# Trying nanobody substitutions against a bS18 acetyltransferase

The target is [ribosomal protein bS18]-alanine N-acetyltransferase from Desulfocapsaceae.

Target sequence: MFKADVAMVERIEQQTFSPWSQSSLIEELHQDRGVVFVAEEAADLCISGIDRILGWCACRFCVPEAELLKIAVHTRARRQGLAIHLLKHLEQFLVSKGVDTLFLEVRSQNQSALNLYVKSGFLQVGKRSGYYSNPEDNALIYRKKIAGNV

Starting nanobody, numbered sequentially along the chain: QVQLVESGGGSVQAGGSLRLSCAASGNTSRLNAMGWFRQGPGKEREGVASIRTSDGSTYYTDSVKGRFTISQDNAKNTIYLQMNSLKPEDTAMYFCAGGFIRIRRFNEESSYAYWGRGTQVTVSS

In silico complex, binder last:
């Protein structure tokens, strides 16, 4: 386990609605049917800065279905299409594992995430009233069919 | 898929100046950072200067601070290295390098760049 990756992901999480704790992140790394991807700047160019990781996502899968648990992009790297790039990479990985359907839950007040998911081809399939707290919010449930005609 | 082409090398007397250019072509939309490396006779390649293309932040190795300046022209996908007060120890093959944002698994090793063919800089006493 790279402590540097953990610290950089934690700094991204502090900028999100529902930050993951370090212990939750570490627990997810031990999941047999899970995957965590990071988006990172090239390390060998000696670019100084504490945040070479600019985005990340975590997903669990039980074939043929998967659930996107988290996707986040550092504020300085937003509006560069990085979240879409992370999603496409994740979808390619999931398809290679036999997954055909990807689910997620998102705060109804998280407009930027909602826009991302709709743009990426997700459709709303449900709602859980009052699911989130601090502040209270509904969870919207989205689904995307990801198995292409491979 | 990215090509990097250096130019501007040559011979100069100590105390002189040179300006190197590195033009990037091909699929450059992913390039996030570019920089200069050098390799002197019998030495390992070392980093000289780099720039993050998105926000212009720079880094310099200590031996060139105050003498060298890295800059960029994003419209031309080009970086420059202005080298002033040149010393014989600056004699080296200078390489342009470029990197991109890549997606990897958490805790995978990271090391990844595109390289130019290099341009020779020779500083005589």
């Amino acid at each position: 386990m790279f402590k540097a990756d953990v610290a950089m992901v934690e700094r991204i999480e502090q900028q999100t609605f529902s930050p993951w704790s370090q212990s939750s992140l570490i627990e997810e790394l031990h999941q047999d049917r899970g995957v965590v991807f990071v988006a990172e700047e090239a390390a060998d160019l000696c670019i100084s800065g504490i945040d070479r990781i600019l985005g990340w996502c975590a997903c669990r899968f039980c074939v043929p279905e998967a659930e996107l648990l988290k996707i986040a992009v550092h504020t300085r790297a937003r509006r560069q299409g990085l979240a879409i790039h992370l999603l496409k990479h994740l979808e390619q990985f999931l398809v290679s594992k036999g997954v055909d359907t990807l689910f997620l839950e998102v705060r109804s007040q998280n407009q930027s995430a909602l826009n991302l998911y709709v743009k990426s081809g997700f459709l709303q399939v449900g709602k859980r009233s009052g699911y989130y707290s601090n502040p209270e919010d509904n969870a919207l449930i989205y689904r995307k069919k990801i198995a292409g005609n491979v | 898929q990215v090509q990097l082409v250096e130019s501007g090398g040559g011979s100069v007397q100590a105390g002189g100046s040179l300006r190197l250019s590195c033009a990037a072509s091909g699929n450059t939309s992913r390039l996030n950072a570019m920089g200069w490396f050098r390799q002197g006779p019998g030495k390992e390649r070392e980093g000289v200067a780099s720039i993050r293309t998105s926000d212009g932040s720079t880094y310099y190795t200590d031996s060139v601070k105050g003498r060298f300046t890295i800059s960029q022209d994003n419209a031309k996908n080009t970086i420059y290295l202005q080298m002033n007060s040149l010393k014989p120890e600056d004699t080296a093959m200078y390489f342009c390098a470029g990197g991109f944002i890549r997606i990897r698994r958490f805790n995978e090793e990271s090391s990844y760049a595109y390289w130019g063919r290099g341009t020779q800089v020779t500083v005589s006493s």

All structures and binding changes here come from computer prediction, not from lab measurements.

## Trial 1: arginine 105 to tyrosine

The binder's Arg105, in the CDR3 loop, lies against the target's Val35, Phe37 and Phe93. With tyrosine there, predicted affinity falls sharply, and the starting design remains the baseline. The variant has no reliable placement on the target, so we can only suspect that a rigid ring fits this spot badly.

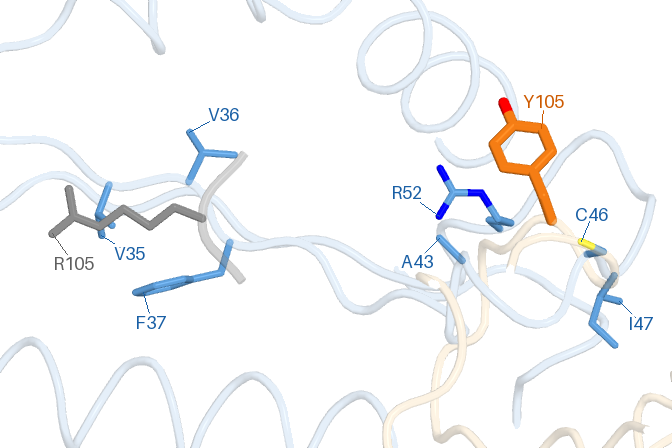
Arginine 105 to tyrosine near the target's Val35 and Phe37, with the old side chain gray, the new one orange and target residues blue. Each close-up shows one of several predicted models, with close polar atoms joined by dashes; the text counts only contacts that most of the models share.

## Trial 2: alanine 33 to arginine

In CDR1, Ala33 only grazes the target's Leu45. The arginine variant is a better predicted binder and becomes the baseline.

Arg33 forms a salt bridge with the target's Glu41 and rests against Leu45, which the binder's Ala113 now also contacts. Arginine's charged tip and long hydrocarbon stem suit an acid beside a greasy residue. That probably outweighs a lost hydrogen bond from the binder's Arg30 to the target's His85.

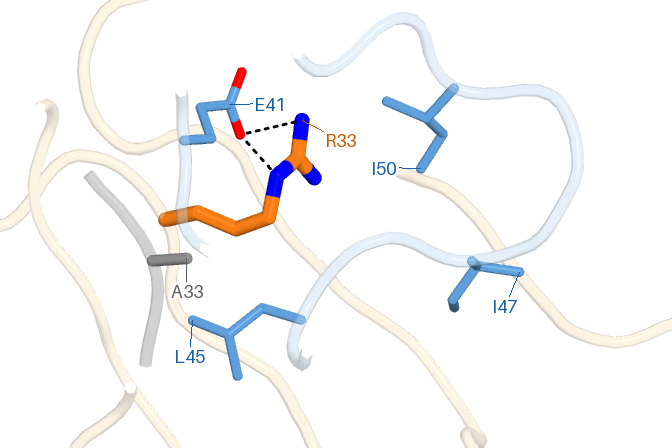
Alanine 33 to arginine, with the target's Glu41 and Leu45.

## Trial 3: serine 110 to glycine

Ser110 in CDR3 makes only faint contact with the target's Glu40 and Ala43 in this baseline. Glycine leaves predicted affinity about level and is not kept. It still brushes Glu40, while the binder's Ser111 gains a hydrogen bond to the target's Glu41 backbone. The hydroxyl at 110 seems dispensable here.

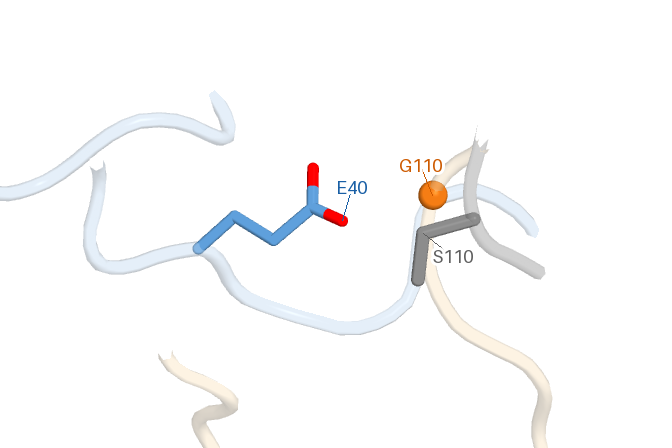
Serine 110 to glycine beside the target's Glu40.

## Trial 4: asparagine 32 to arginine, glycine 98 to serine, tyrosine 112 to phenylalanine

Asn32 in CDR1 sits against the target's Glu41. In CDR3, Gly98 skims the target's Leu45, while Tyr112 leans on Ala42 and hydrogen-bonds to the backbone of Glu40 and Ala42. Together, the substitutions make a poorer predicted binder and are dropped.

Phe112 has no hydroxyl and loses both hydrogen bonds, Arg32 forms no salt bridge with Glu41, and Ser98 adds little. The missing bonds are a plausible cause, though the three effects cannot be separated.

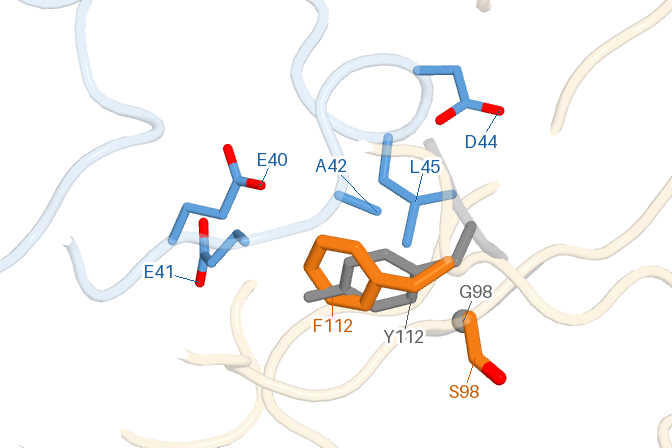
Tyrosine 112 to phenylalanine and glycine 98 to serine, near the target's Glu40, Ala42 and Leu45.

## Trial 5: phenylalanine 100 to glutamate

Phe100 in CDR3 has only glancing contact with the target's Glu40, Glu41 and Ala42. Predicted affinity rises with glutamate, which joins Arg33 in the baseline.

Glu100 is just as detached, so its own contacts don't explain the gain. Farther along the loop, however, Ser111 gains hydrogen bonds to the target's Glu40 and Ala43, and Tyr112 settles against the target's Asp44. The substitution may act through the loop's shape.

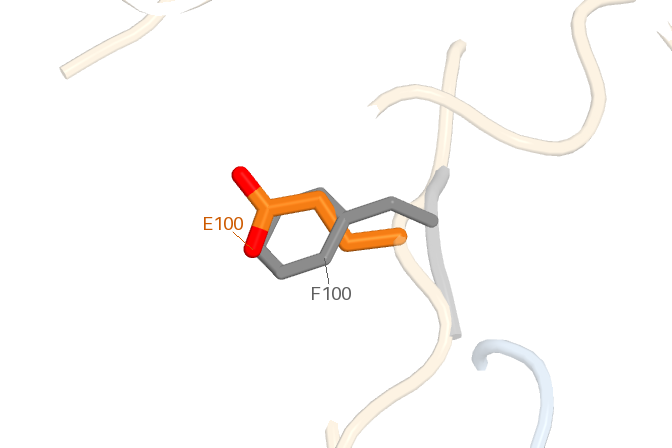
Phenylalanine 100 to glutamate, with no target residue close enough to draw.

## Trial 6: alanine 97 to tryptophan, arginine 102 to leucine, asparagine 107 to tryptophan

Among these CDR3 residues, Ala97 just reaches the target's Leu45, while Arg102 and Asn107 use their backbones to hydrogen-bond with the target's Glu40 and Asp5, respectively. The variant is a much poorer predicted binder and is set aside.

Leu102 keeps its bond. On the target, Trp97 meets Ala43, and Trp107 meets Phe2, Leu29 and His30. But the bond to Asp5 disappears, as do some contacts made by the binder's Arg33, Arg104 and Arg105. The bulky rings may gain their contacts by displacing more useful ones.

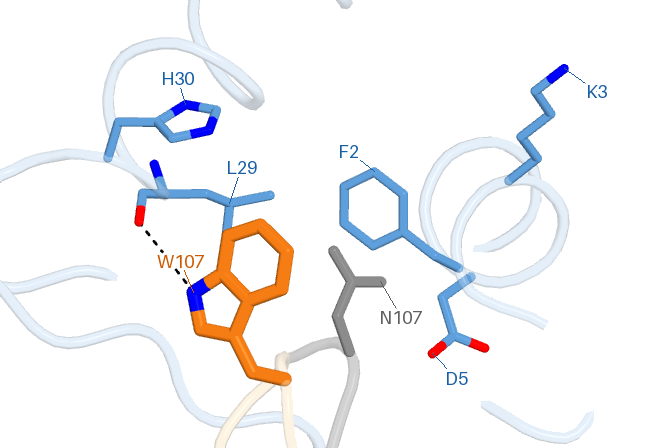
Asparagine 107 to tryptophan among the target's Phe2, Leu29 and His30.

## Trial 7: asparagine 107 to leucine

This trial changes only Asn107, whose backbone bonds to the target's Asp5. Predicted affinity falls steeply, no dependable complex emerges, and asparagine stays. Leucine could in principle make the same backbone bond, so asparagine may matter for shaping the loop.

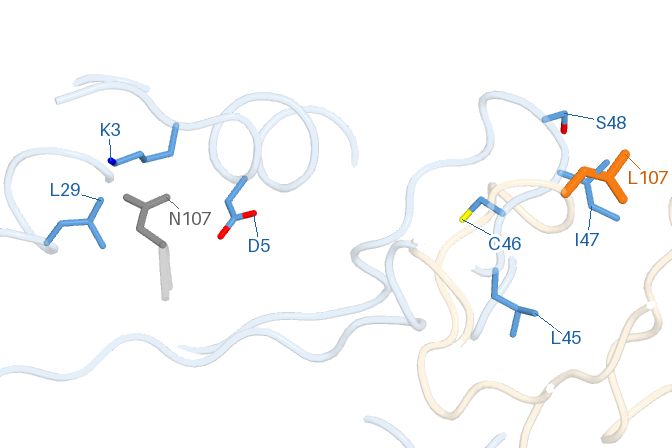
Asparagine 107 to leucine, with target residues including Asp5 and Leu29.

## Trial 8: arginine 102 to asparagine

Arg102 pairs backbone to backbone with the target's Glu40. With asparagine, predicted affinity is essentially unchanged, and the baseline stands. The pairing survives, as it did with leucine, suggesting that the main chain does the work here.

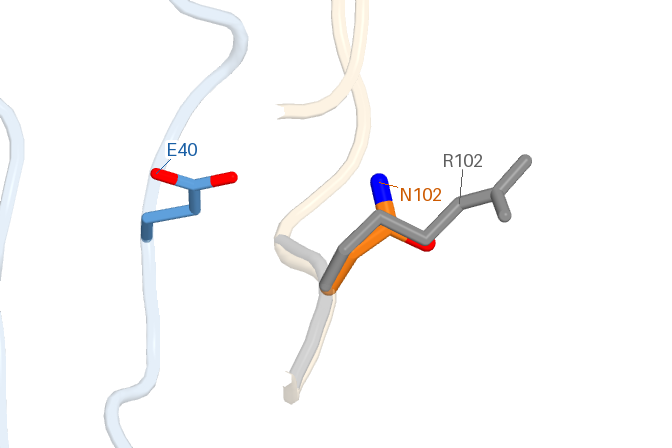
Arginine 102 to asparagine beside the target's Glu40.

## Trial 9: serine 50 to glutamine, arginine 102 to tyrosine, isoleucine 103 to leucine

Ser50 in CDR2 lightly touches the target's Ile47, and Arg102 bonds to its Glu40. Ile103 nestles among the target's Phe37, Ala39, His85, Leu86 and His89. Predicted affinity drops far below the baseline, and all three substitutions are discarded.

There is no trustworthy structure to inspect. The pocket around Ile103 may be sensitive to side-chain branching, but either other substitution could be responsible.

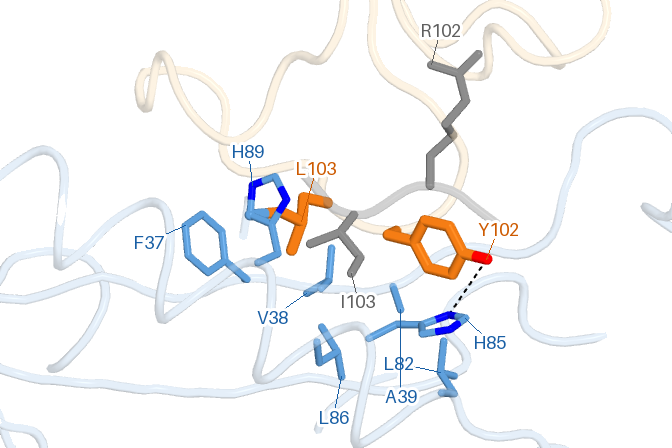
Isoleucine 103 to leucine and arginine 102 to tyrosine, near the target's Phe37, Ala39, His85 and Leu86.

## Trial 10: asparagine 107 to aspartate

Aspartate nearly matches the shape of Asn107, the binder's link to the target's Asp5, but carries a charge. The result is a poorer predicted binder, and it is not adopted.

Asp107 loses that link and only grazes the target's Phe2. The contacts that the binder's Ser111 and Tyr112 gained in trial 5 also vanish. Repulsion from Asp5 may contribute, but since leucine also fared badly, the loop probably needs something particular to asparagine.

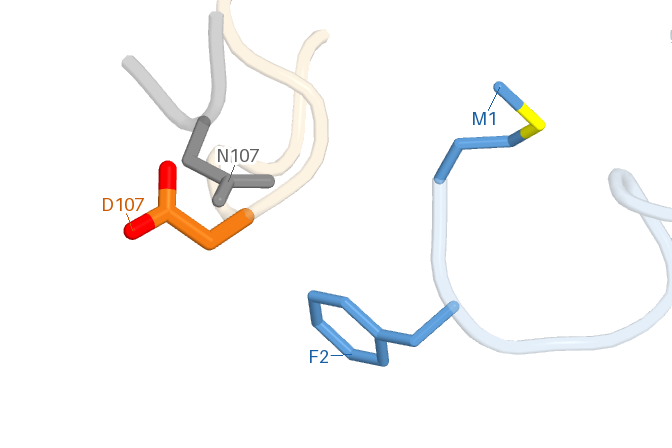
Asparagine 107 to aspartate near the target's Met1 and Phe2.

## Trial 11: arginine 33 to tyrosine, arginine 102 to tyrosine, alanine 113 to lysine

The binder's Arg33 forms the Glu41 salt bridge, and Arg102 pairs with the target's Glu40. Ala113 bonds through its backbone to the target's Asp44 and, like Arg33, touches Leu45. This combination is a far poorer predicted binder and is abandoned.

Its position on the target is uncertain. Tyrosine cannot make the salt bridge, which is a likely cost, although the trial does not isolate it.

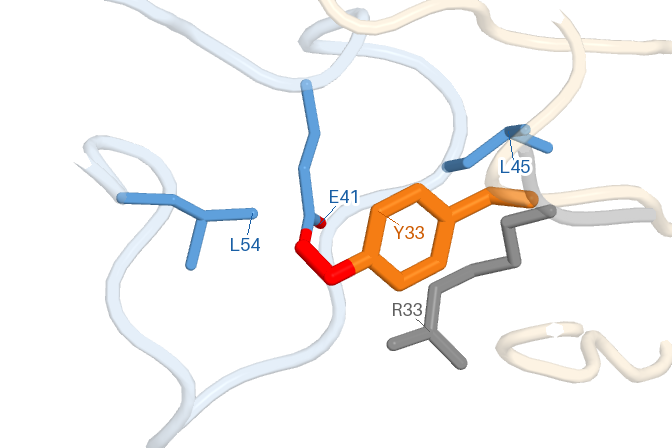
Arginine 33 to tyrosine, with the target's Glu41, Leu45 and Leu54.

## Trial 12: glycine 99 to arginine

Gly99 in CDR3 passes close to the target's Ala42 and Leu45, hardly touching them. Arginine brings a large fall in predicted affinity, so glycine stays. No convincing complex is found. The position may lack room for a side chain, or need a backbone bend that glycine adopts most easily.

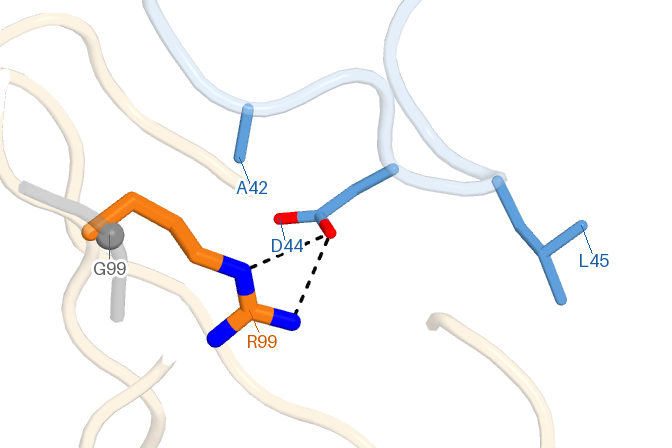
Glycine 99 to arginine near the target's Ala42, Asp44 and Leu45.

## Trial 13: asparagine 32 to leucine, glycine 99 to alanine, glutamate 100 to leucine

All three binder residues make only marginal contact, Asn32 with the target's Glu41 and Gln80, Gly99 with Ala42 and Leu45, and Glu100 with Glu40 through Ala42. Predicted affinity falls a long way, and the baseline holds.

Without a credible structure, the cause is unclear. The variant removes both Gly99 and the helpful Glu100, and either loss could unsettle CDR3.

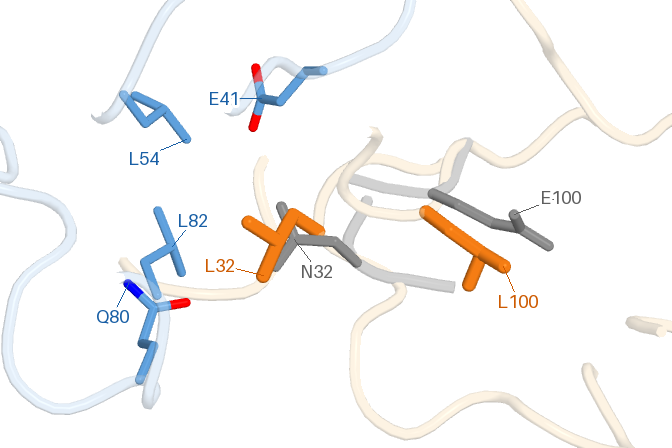
Asparagine 32 to leucine and glutamate 100 to leucine, with the target's Glu41, Leu54 and Gln80.

## Trial 14: isoleucine 101 to tyrosine

Ile101 in CDR3 fits against a hydrophobic patch made of the target's Ala39, Leu54 and Leu82. Tyrosine gives a much poorer predicted binder and is rejected. Of those contacts it keeps only Leu82, suggesting that the ring is too long or rigid for the patch.

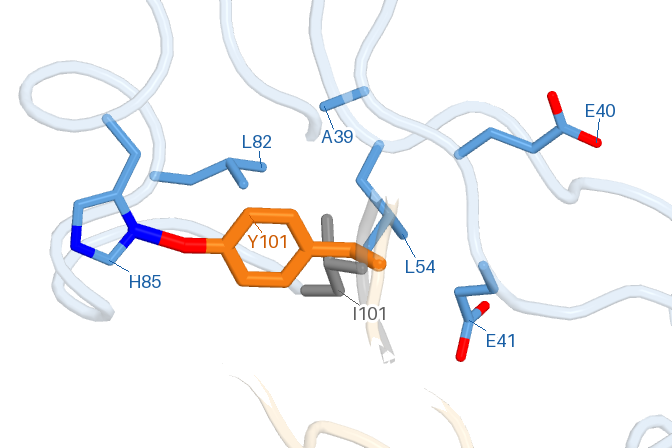
Isoleucine 101 to tyrosine among the target's Ala39, Leu54 and Leu82.

## Trial 15: serine 50 to arginine, glycine 98 to alanine, glycine 99 to asparagine

The binder's Ser50 brushes the target's Ile47, both glycines brush Leu45, and Gly99 also nears Ala42. Predicted affinity falls heavily, and nothing is carried forward.

Arg50 and Asn99 now press more closely on those neighbors, while the binder's Tyr59 loses contact with the target's Ile50. The contacts hardly account for such a drop, but this is another poorly performing variant that lacks Gly99.

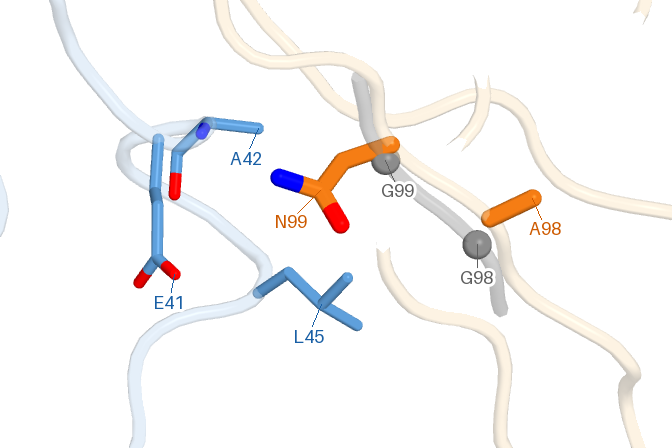
Glycine 99 to asparagine and glycine 98 to alanine, beside the target's Glu41, Ala42 and Leu45.

## Trial 16: asparagine 32 to tyrosine, isoleucine 101 to leucine, arginine 105 to aspartate

Asn32 skims the target's Glu41 and Gln80, Ile101 covers Ala39, Leu54 and Leu82, and Arg105 lies along Val35, Phe37 and Phe93. Predicted affinity rises, making this the new baseline.

On the target, Tyr32 rests on Glu41 and Leu54, Leu101 on Glu40 and Leu82, and Asp105 on Phe37 alone. Tyr32 may take over the Leu54 contact that position 101 gives up. The binder's Arg52 also trades an awkward approach to the like charge of the target's Arg76 for a hydrogen bond to its backbone. No single substitution can be given the credit.

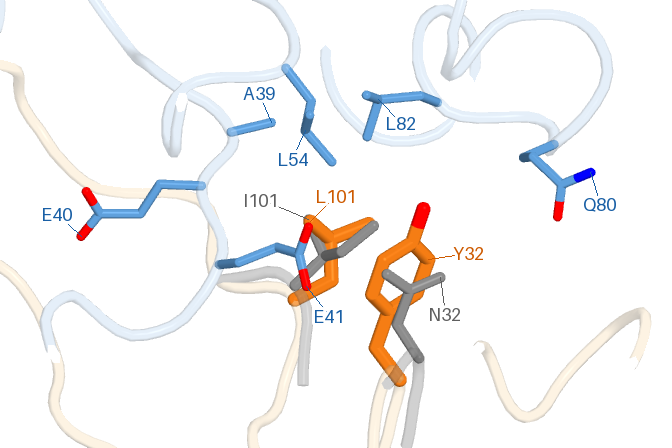
Isoleucine 101 to leucine and asparagine 32 to tyrosine, with the target's Glu40, Glu41, Leu54 and Leu82.

## What this target wants from a binder

The best design, from trial 16, carries Tyr32, Arg33, Glu100, Leu101 and Asp105. It is a far better predicted binder than the starting nanobody, and its interface is modelled with confidence.

Final sequence: QVQLVESGGGSVQAGGSLRLSCAASGNTSRLYRMGWFRQGPGKEREGVASIRTSDGSTYYTDSVKGRFTISQDNAKNTIYLQMNSLKPEDTAMYFCAGGELRIRDFNEESSYAYWGRGTQVTVSS

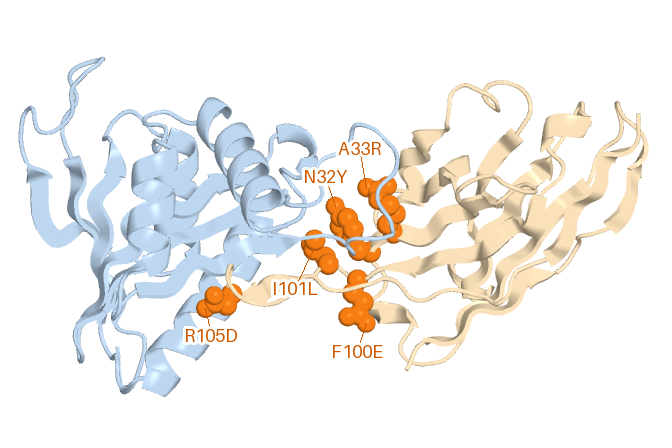
The final complex, with the target pale blue, the binder pale orange and the changed side chains as orange spheres.

CDR3 carries most of the interface. The backbones of binder residues 102, 104 and 106 pair with the target's Glu40, Val38 and Val36. Ile103 fills the pocket by the target's Phe37 and Leu86, Arg104 forms salt bridges with Asp5 and Glu40, and Phe106 covers a patch including Phe2, Val6 and Leu29. Ile103, Arg104 and Phe106 were never changed alone, so the case for them rests on their contacts.

The predictions favor arginine at binder position 33, facing the target's Glu41 and Leu45, glutamate over phenylalanine at 100, and an aliphatic side chain at 101. They also favor keeping Gly99 and Asn107, perhaps for loop shape, and more tentatively Tyr112. Tyr32, Leu101 and Asp105 are supported only as a set, while positions 102 and 110 each tolerate a smaller residue.

The predictions argue against tyrosine at 101 or 105, and against adding bulk simply to make more contacts. Even residues that hardly touch this target can matter, probably by holding the loop in place.